The target is a DUF3179 domain-containing protein from Bryobacterales, possibly a single domain of it.

Target sequence: MKPHRRTFLALLLGAPWAALPAERSARGTLTMAGGRPALRTPAGALVYPSGDEPTMGVLRDQRLLGFDMELMGAFTSPDRFTVNPIHTRSIFVHRDGKRLMVTYWCDVCAIRTYTPGKCWCCQEETALDLREKDDAP

Starting nanobody, numbered sequentially rather than by an antibody scheme: QVQLVETGGGLVQPGGSLKLSCAASGSIFSFDNMGWYRQAPGKQRELVATMFDGGRTFSEDSVKGRFTISRDNAKNTVYLQMNSLKPEDTAVYYCNARRTRRGSVHYWGQGTQVTVSS

Folding the sequences together gives this model.
Amino acid sequence: MKPHRRTFLALLLGAPWAALPAERSARGTLTMAGGRPALRTPAGALVYPSGDEPTMGVLRDQRLLGFDMELMGAFTSPDRFTVNPIHTRSIFVHRDGKRLMVTYWCDVCAIRTYTPGKCWCCQEETALDLREKDDAP
Amino acid sequence: QVQLVETGGGLVQPGGSLKLSCAASGSIFSFDNMGWYRQAPGKQRELVATMFDGGRTFSEDSVKGRFTISRDNAKNTVYLQMNSLKPEDTAVYYCNARRTRRGSVHYWGQGTQVTVSS
């Protein structure tokens, strides 16, 4: 067997495959620590999520404080977690045995969004609407 | 048109208890949450505890287990039972009510002083 074929196969199997981290889960109660959103894990440790501005807008929504939350993304250190920006896959509340997506609903325009704020159609503040993923209209 | 009136502040020794009351009056909407903030000298105002419509509560970690928020079912009144008070709890306590339907609006009381002196 030629050494270059073994080397080529090992490089293909080792380097690009190992560089893609598996998506991880961070689970805890949403709180504020030092003016920042944080998850308090069941063990009592704090995990500090980060993400794009829409993601941080969700995590700063006071209506979510105290919920048991699950975030999908990747740890960048033991206590730092980068949230996947696709919120239908990355931001959940666990309540009454159900895993609920965090959504926002405008009842005037019948529009669902995934960040808090005013509806771009009518400028009314959207309502928090926790839904199972299969219940999305 | 909404007014919030706090009562129950005062001076207390460490380890003591106080109960704050906040009554909402005027033309009253359904609030998303109603609760308490505090501001110590030289510090930013911080959320202490709040009660959401439907009865769910949140308390900041530094007061959890010591402070309990409750509501009078017949009134737009919330209470903050403060037990095991510490000198670091010394602050002006402000009632807050938040409405997010038809625009996000905070309503604030004038504040009540809580002093925990050793």

All structures and binding outcomes described here are computed, and no affinity measurement stands behind them.

## Candidate 1

Following Asn33Gln/Phe58Tyr, predicted binding is enhanced relative to the starting design. In the binder's CDR1, Asn33 only grazes target Gln62, whereas the longer Gln33 forms a hydrogen bond with it. In CDR2, Tyr58 keeps the phenylalanine's packing against target Thr31, Leu65 and Gly66, and adds hydrogen bonds to Thr31 and the Met32 backbone. Either mutation could account for the gain. This candidate becomes the template, the best design so far, on which further mutations are made and judged.

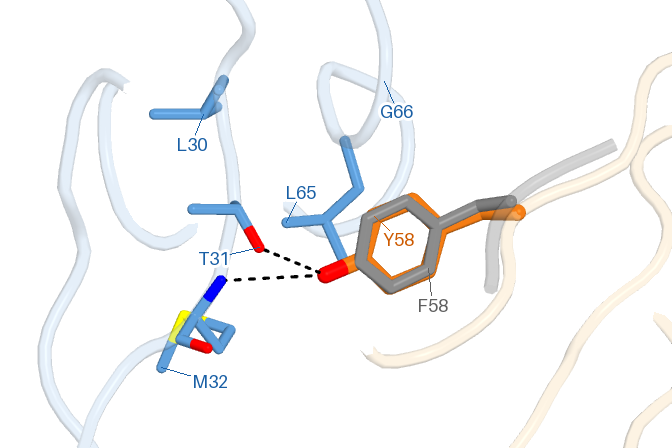
Phe58Tyr, with the old side chain in gray, the new one in orange, and target Leu30, Thr31, Met32, Leu65 and Gly66 in blue. Each close-up shows one of several predicted models, with close polar atoms joined by dashes; the text counts only contacts that most of the models share.

## Candidate 2

Thr100Trp probably leaves the binder holding the target more tightly. In CDR3, Thr100 rests against target Glu125 alone, while the broad indole of Trp100 also covers target Arg63. Aromatic rings sit well against arginine, and this added packing appears to outweigh the loss of a salt bridge from binder Arg98 and a hydrogen bond from binder Ser104, both to Glu125. Trp100 joins the template.

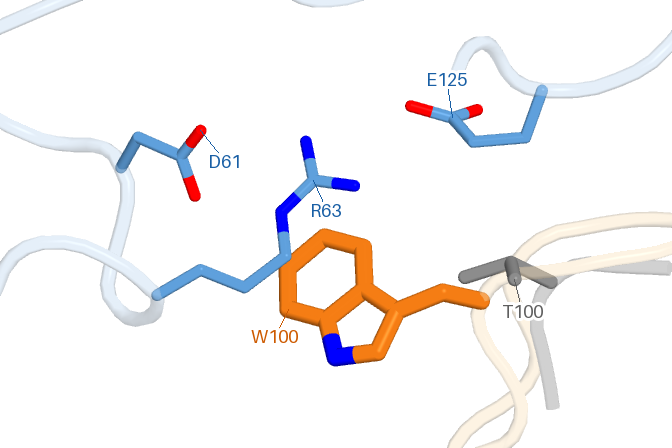
Thr100Trp beside target Asp61, Arg63 and Glu125.

## Candidate 3

The predicted outcome of Arg56Trp/Tyr58Leu/Trp100Lys is a large loss of target engagement, and no reliable complex is modelled. In the template, CDR2 residue Arg56 hydrogen-bonds to the backbone of target Arg63 and Leu65 and lies against Phe67. The candidate removes this arginine along with the hydroxyl of Tyr58 and the indole of Trp100, so the loss cannot be assigned to one position. The template is kept.

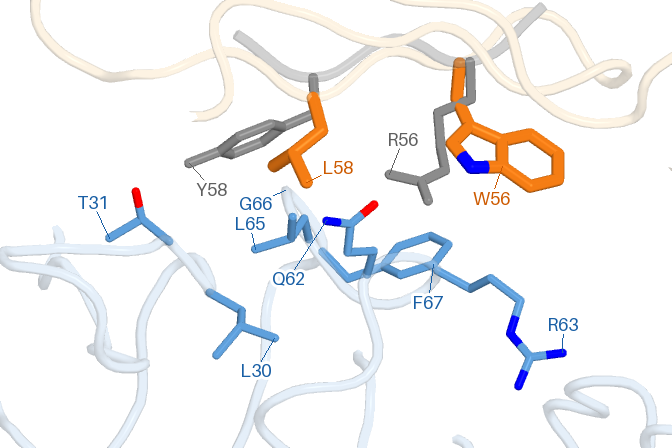
Tyr58Leu and Arg56Trp laid onto the template's pose, near target Thr31, Arg63, Leu65 and Phe67.

## Candidate 4

Within the binder, Phe52Trp/Arg56Ile sharply decreases predicted affinity, again leaving no dependable pose. Phe52, in CDR2, ordinarily packs against Gln62 and Arg63 in a helical stretch of the target. Tryptophan demands more room there, while the isoleucine side chain cannot supply the hydrogen bonds of Arg56. Either might contribute, and neither is adopted.

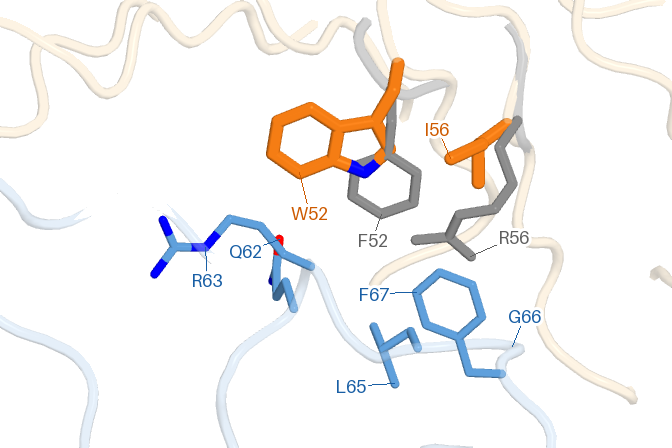
Phe52Trp and Arg56Ile laid onto the template's pose, near target Gln62, Arg63, Leu65 and Phe67.

## Candidate 5

The mutant Phe52Leu/Arg56Tyr/Gly103Pro is classed by prediction as strongly affinity-reducing. The binder shifts on the target: Leu52 only brushes Arg63, and Tyr56 makes slight contact with Phe67 without the arginine's backbone hydrogen bonds. In CDR3, Pro103 gives up the glycine's faint contact with target Glu124. Binder Tyr58 also leaves Gly66, and binder Arg102 loses its backbone hydrogen bond to Glu124. Both loops thus appear loosened, and the template stands.

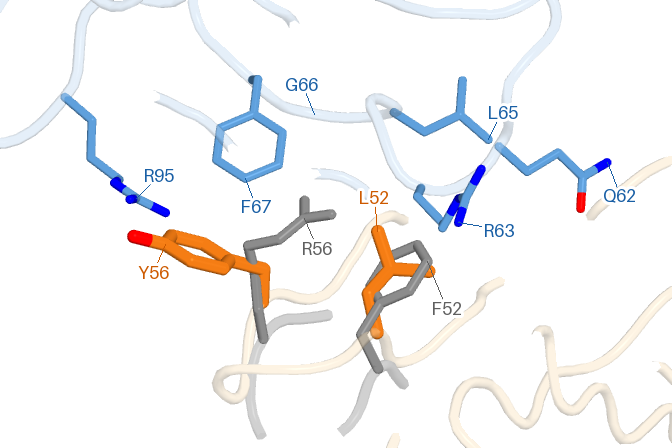
Arg56Tyr and Phe52Leu near target Gln62, Arg63, Leu65 and Phe67.

## Candidate 6

Following Arg101Lys, predicted binding is essentially unaltered. Arg101, in CDR3, lies at the fringe of target Glu124, whereas Lys101 forms a salt bridge with target Asp107. The new pair may bring little because charged groups must give up favorable contacts with water to meet. The template retains arginine.

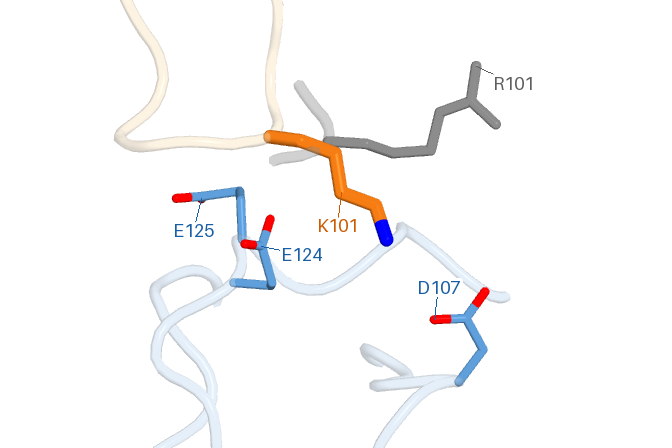
Arg101Lys near target Asp107, Glu124 and Glu125.

## Candidate 7

Arg56Ile probably leaves the binder holding the target far less tightly, and no credible pose emerges. Arginine offers both a long stem that can pack on target Phe67 and a guanidinium group that can donate hydrogen bonds to the backbone of Arg63 and Leu65. Isoleucine has neither the reach nor the donors. This single mutation, which is discarded, would suffice to explain the loss in candidate 4.

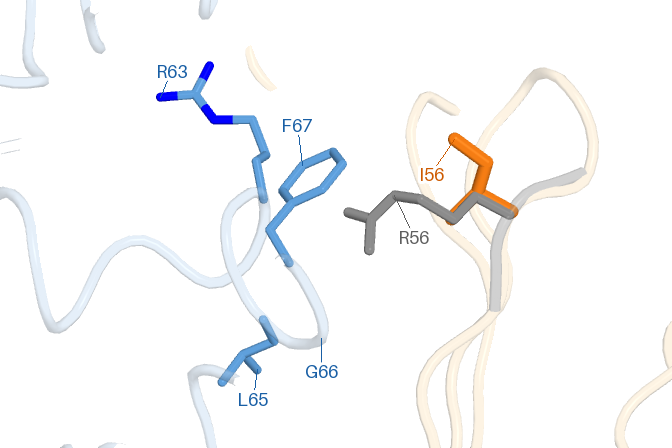
Arg56Ile laid onto the template's pose, beside target Arg63, Leu65, Gly66 and Phe67.

## Candidate 8

For Phe52Ile/Arg56Ser, the computed outcome is a large loss of engagement. The binder adopts a different pose, with Ile52 against target Gly66 and Phe67 instead of Gln62 and Arg63, and Ser56 scarcely reaching Gly66. Although polar, serine is presumably too short to replace the arginine's hydrogen bonds. The template is unchanged.

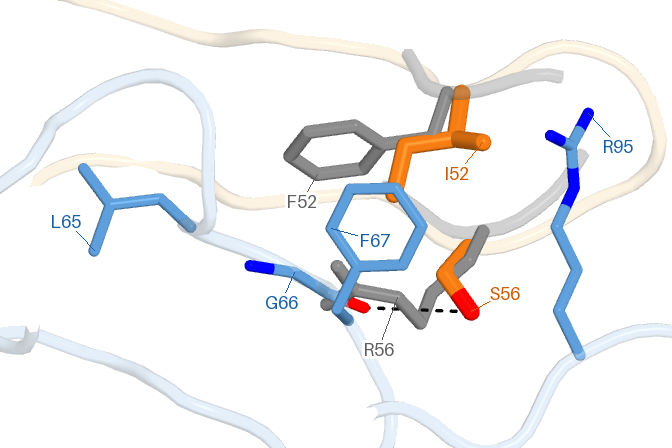
Phe52Ile and Arg56Ser, with the old binder laid onto the new pose, near target Leu65, Gly66, Phe67 and Arg95.

## Candidate 9

Phe52Leu decreases the binder's predicted affinity. Where the phenyl ring packs on target Gln62 and Arg63, leucine only skims those residues and Leu65, and binder Tyr58 loses its packing on Gly66. Hydrophobicity alone therefore seems insufficient at position 52, and Phe52 stays.

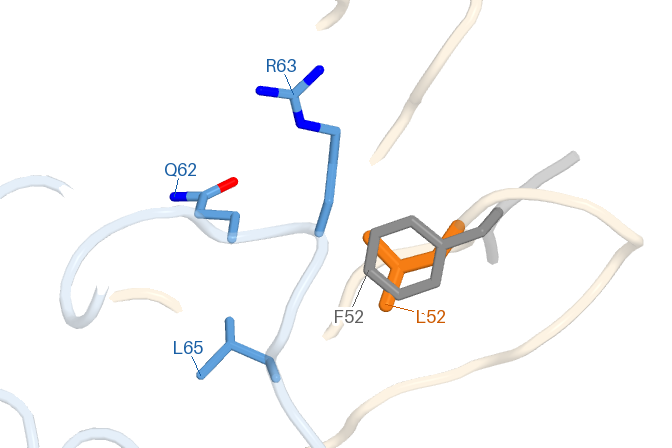
Phe52Leu beside target Gln62, Arg63 and Leu65.

## Candidate 10

Prediction places Arg56Ile/Trp100Tyr/Ser104Tyr among the strongly affinity-reducing mutants. No trustworthy complex is obtained, so it is unknown whether Tyr100 could cover target Arg63 and Glu125, or whether Tyr104 could extend the serine's marginal contact with Glu125. Arg56Ile has the same effect alone, and the result shows only that these CDR3 tyrosines do not rescue it. None is carried forward.

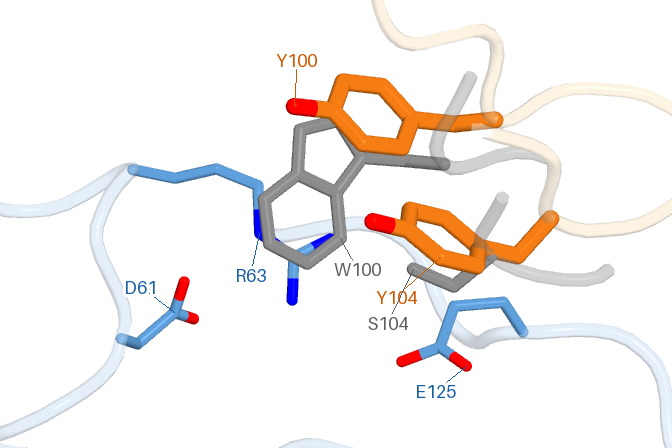
Trp100Tyr and Ser104Tyr laid onto the template's pose, near target Asp61, Arg63 and Glu125.

## Candidate 11

Following Met34Val/Arg101Lys/His106Glu, predicted binding is enhanced. Lys101 now packs against target Ala127, replacing the arginine's slight contact with Glu124, and binder Gly103 gains a backbone hydrogen bond to Glu124. Positions 34 in CDR1 and 106 in CDR3 make no persistent target contact before or after mutation. Since Arg101Lys alone is neutral, one or both may act indirectly, perhaps by altering how CDR3 sits, but the contacts do not settle this. All three mutations enter the template.

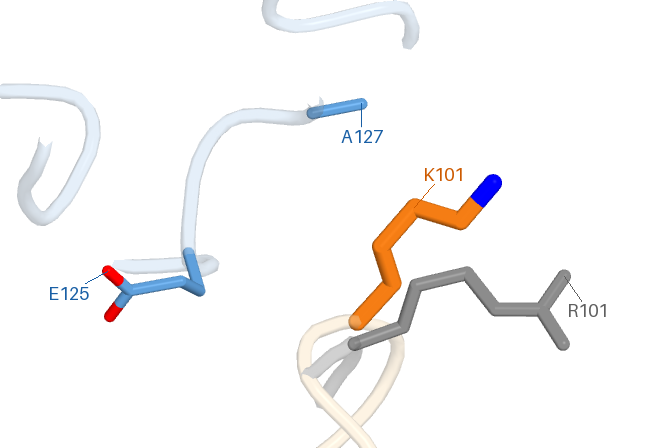
Arg101Lys near target Glu125 and Ala127.

## Candidate 12

With Phe52Tyr/Tyr58Val, the binder probably holds the target much less tightly, and its placement becomes uncertain. Valine lacks the ring and hydroxyl with which Tyr58 engages target Thr31, Met32 and Leu65, while Tyr52 adds a hydroxyl to the ring facing Gln62 and Arg63. Their effects cannot be separated, and both are set aside.

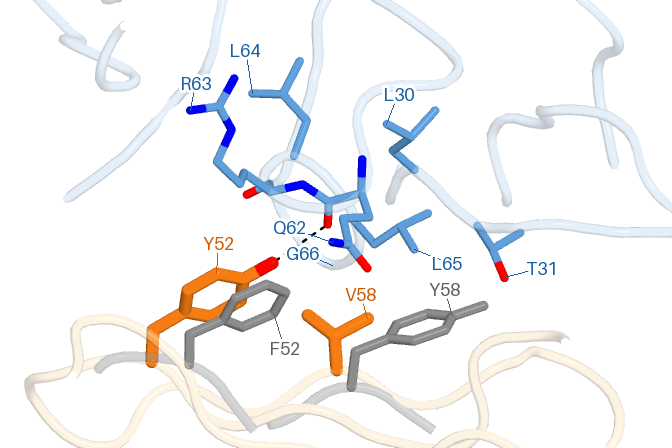
Tyr58Val and Phe52Tyr near target Thr31, Gln62, Arg63 and Leu65.

## Candidate 13

The predicted outcome of Phe52Tyr/Arg102Tyr/Ser104Gln is a large loss of engagement, without a convincing pose. In the current template, Arg102 forms a salt bridge with target Asp107 and a backbone hydrogen bond to Glu124, while Ser104 sits at the edge of Glu125. Tyrosine at 102 cannot preserve the salt bridge. Phe52Tyr, shared with the previous candidate, is also suspect, although it is not tested alone. The template is retained.

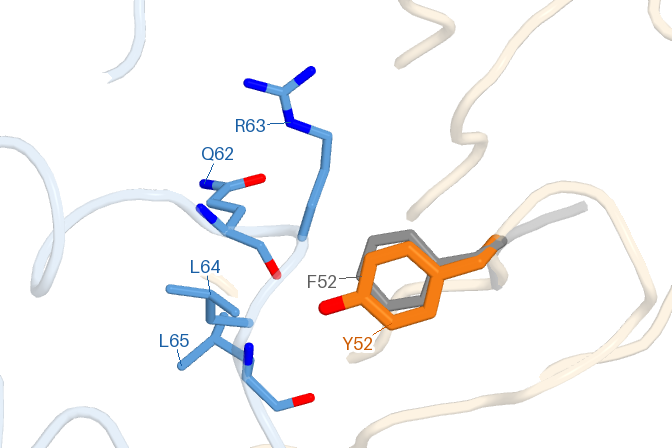
Phe52Tyr laid onto the template's pose, beside target Gln62, Arg63, Leu64 and Leu65.

## Candidate 14

Within the binder, Phe52Ile greatly decreases predicted affinity. Ile52 still packs on target Arg63 but no longer on Gln62. As with leucine, a branched aliphatic side chain seems a poor substitute for a flat ring that covers both residues. The mutation is not kept.

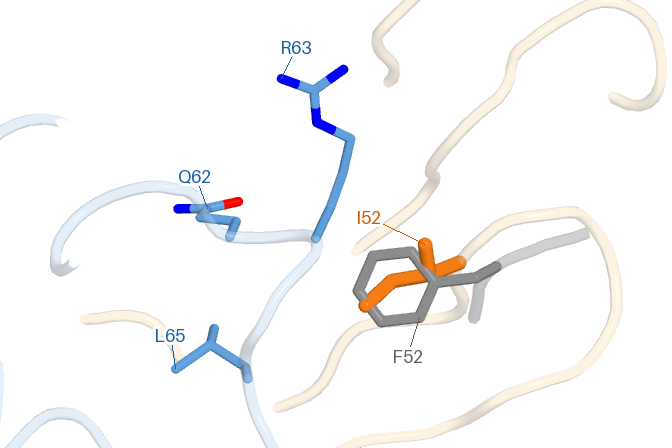
Phe52Ile beside target Gln62, Arg63 and Leu65.

## Candidate 15

The mutant Arg98Trp is predicted to be strongly affinity-reducing. Arg98, near the base of CDR3, has only a glancing contact with target Gln62, and Trp98 has no lasting contact at all. So small a difference does not explain the loss; the arginine may help to shape the loop, or the indole may disturb it. Arg98 remains.

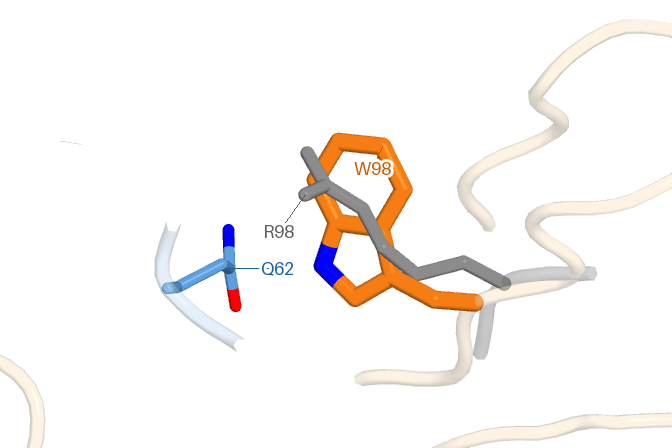
Arg98Trp near target Gln62.

## Candidate 16

Following Gln33Ile, predicted binding is reduced. The nonpolar isoleucine gives up the hydrogen bond to target Gln62 and hardly reaches that residue. Binder Phe52 also loses its packing on Gln62, and binder Arg102 its backbone hydrogen bond to Glu124, which new packing of Ser104 on target Glu125 apparently fails to offset. This suggests that Gln33 helps to seat the surrounding interface, and it is retained.

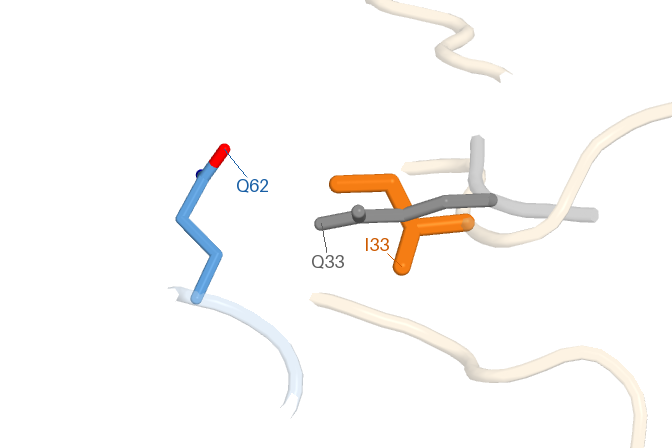
Gln33Ile beside target Gln62.

## Candidate 17

Phe52Trp probably leaves the binder holding the target less tightly. Trp52 still packs on target Gln62 and Arg63, and the binder's framework residue Asp61 gains contact with target Thr31, so the contacts do not account for the decline. Together with the leucine and isoleucine results, it suggests a site sensitive to both size and shape. The template keeps Phe52.

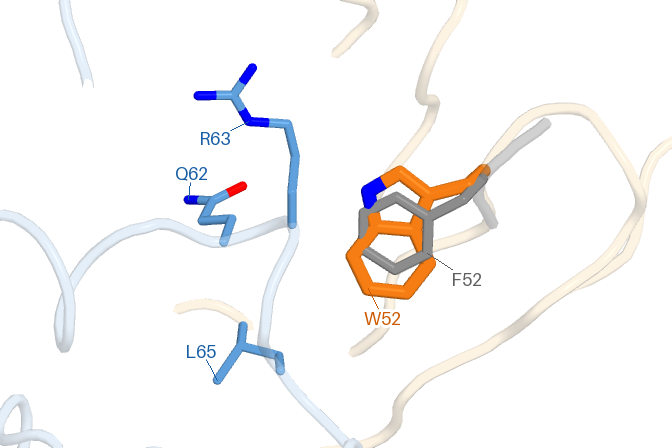
Phe52Trp beside target Gln62, Arg63 and Leu65.

## The resulting design and its interface

The best design overall is candidate 11, which carries Asn33Gln/Met34Val/Phe58Tyr/Thr100Trp/Arg101Lys/His106Glu. Its interface is modelled with confidence, and it is predicted to bind far better than the starting nanobody.

Final sequence: QVQLVETGGGLVQPGGSLKLSCAASGSIFSFDQVGWYRQAPGKQRELVATMFDGGRTYSEDSVKGRFTISRDNAKNTVYLQMNSLKPEDTAVYYCNARRWKRGSVEYWGQGTQVTVSS

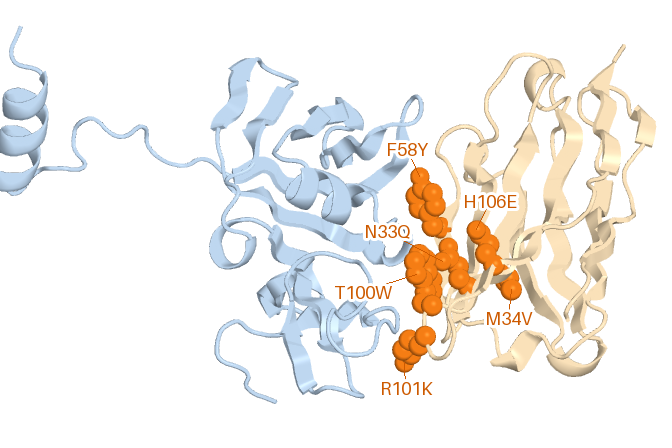
The final complex, with the target in pale blue, the binder in pale orange and the side chains that differ from the start as orange spheres.

The predictions favor a binder centered on the target segment from Gln62 to Phe67. Binder position 56 calls for arginine, which hydrogen-bonds to the backbone of Arg63 and Leu65 while packing on Phe67; every candidate lacking it fares far worse, although only isoleucine is tested alone. Position 52 favors phenylalanine against Gln62 and Arg63. Position 33 favors the long, polar glutamine, which joins framework Tyr37 in hydrogen bonding to Gln62.

To one side, binder Tyr58 combines ring packing with hydrogen bonds to target Thr31 and Met32, though its separate contribution is untested, and binder Asp61 pairs with target Arg40. To the other, a large aromatic residue at binder position 100 is favored across target Arg63 and Glu125. The rest of CDR3 meets a largely acidic surface, with Arg102 paired to Asp107, Arg102 and Gly103 making backbone hydrogen bonds to Glu124, and Lys101 resting on Ala127. Lys101 is supported only in combination with Val34 and Glu106.

The predictions argue against replacing Arg56, against leucine, isoleucine or tryptophan at position 52, and against isoleucine at 33. They also disfavor tryptophan at 98, even though the arginine there makes almost no contact with the target.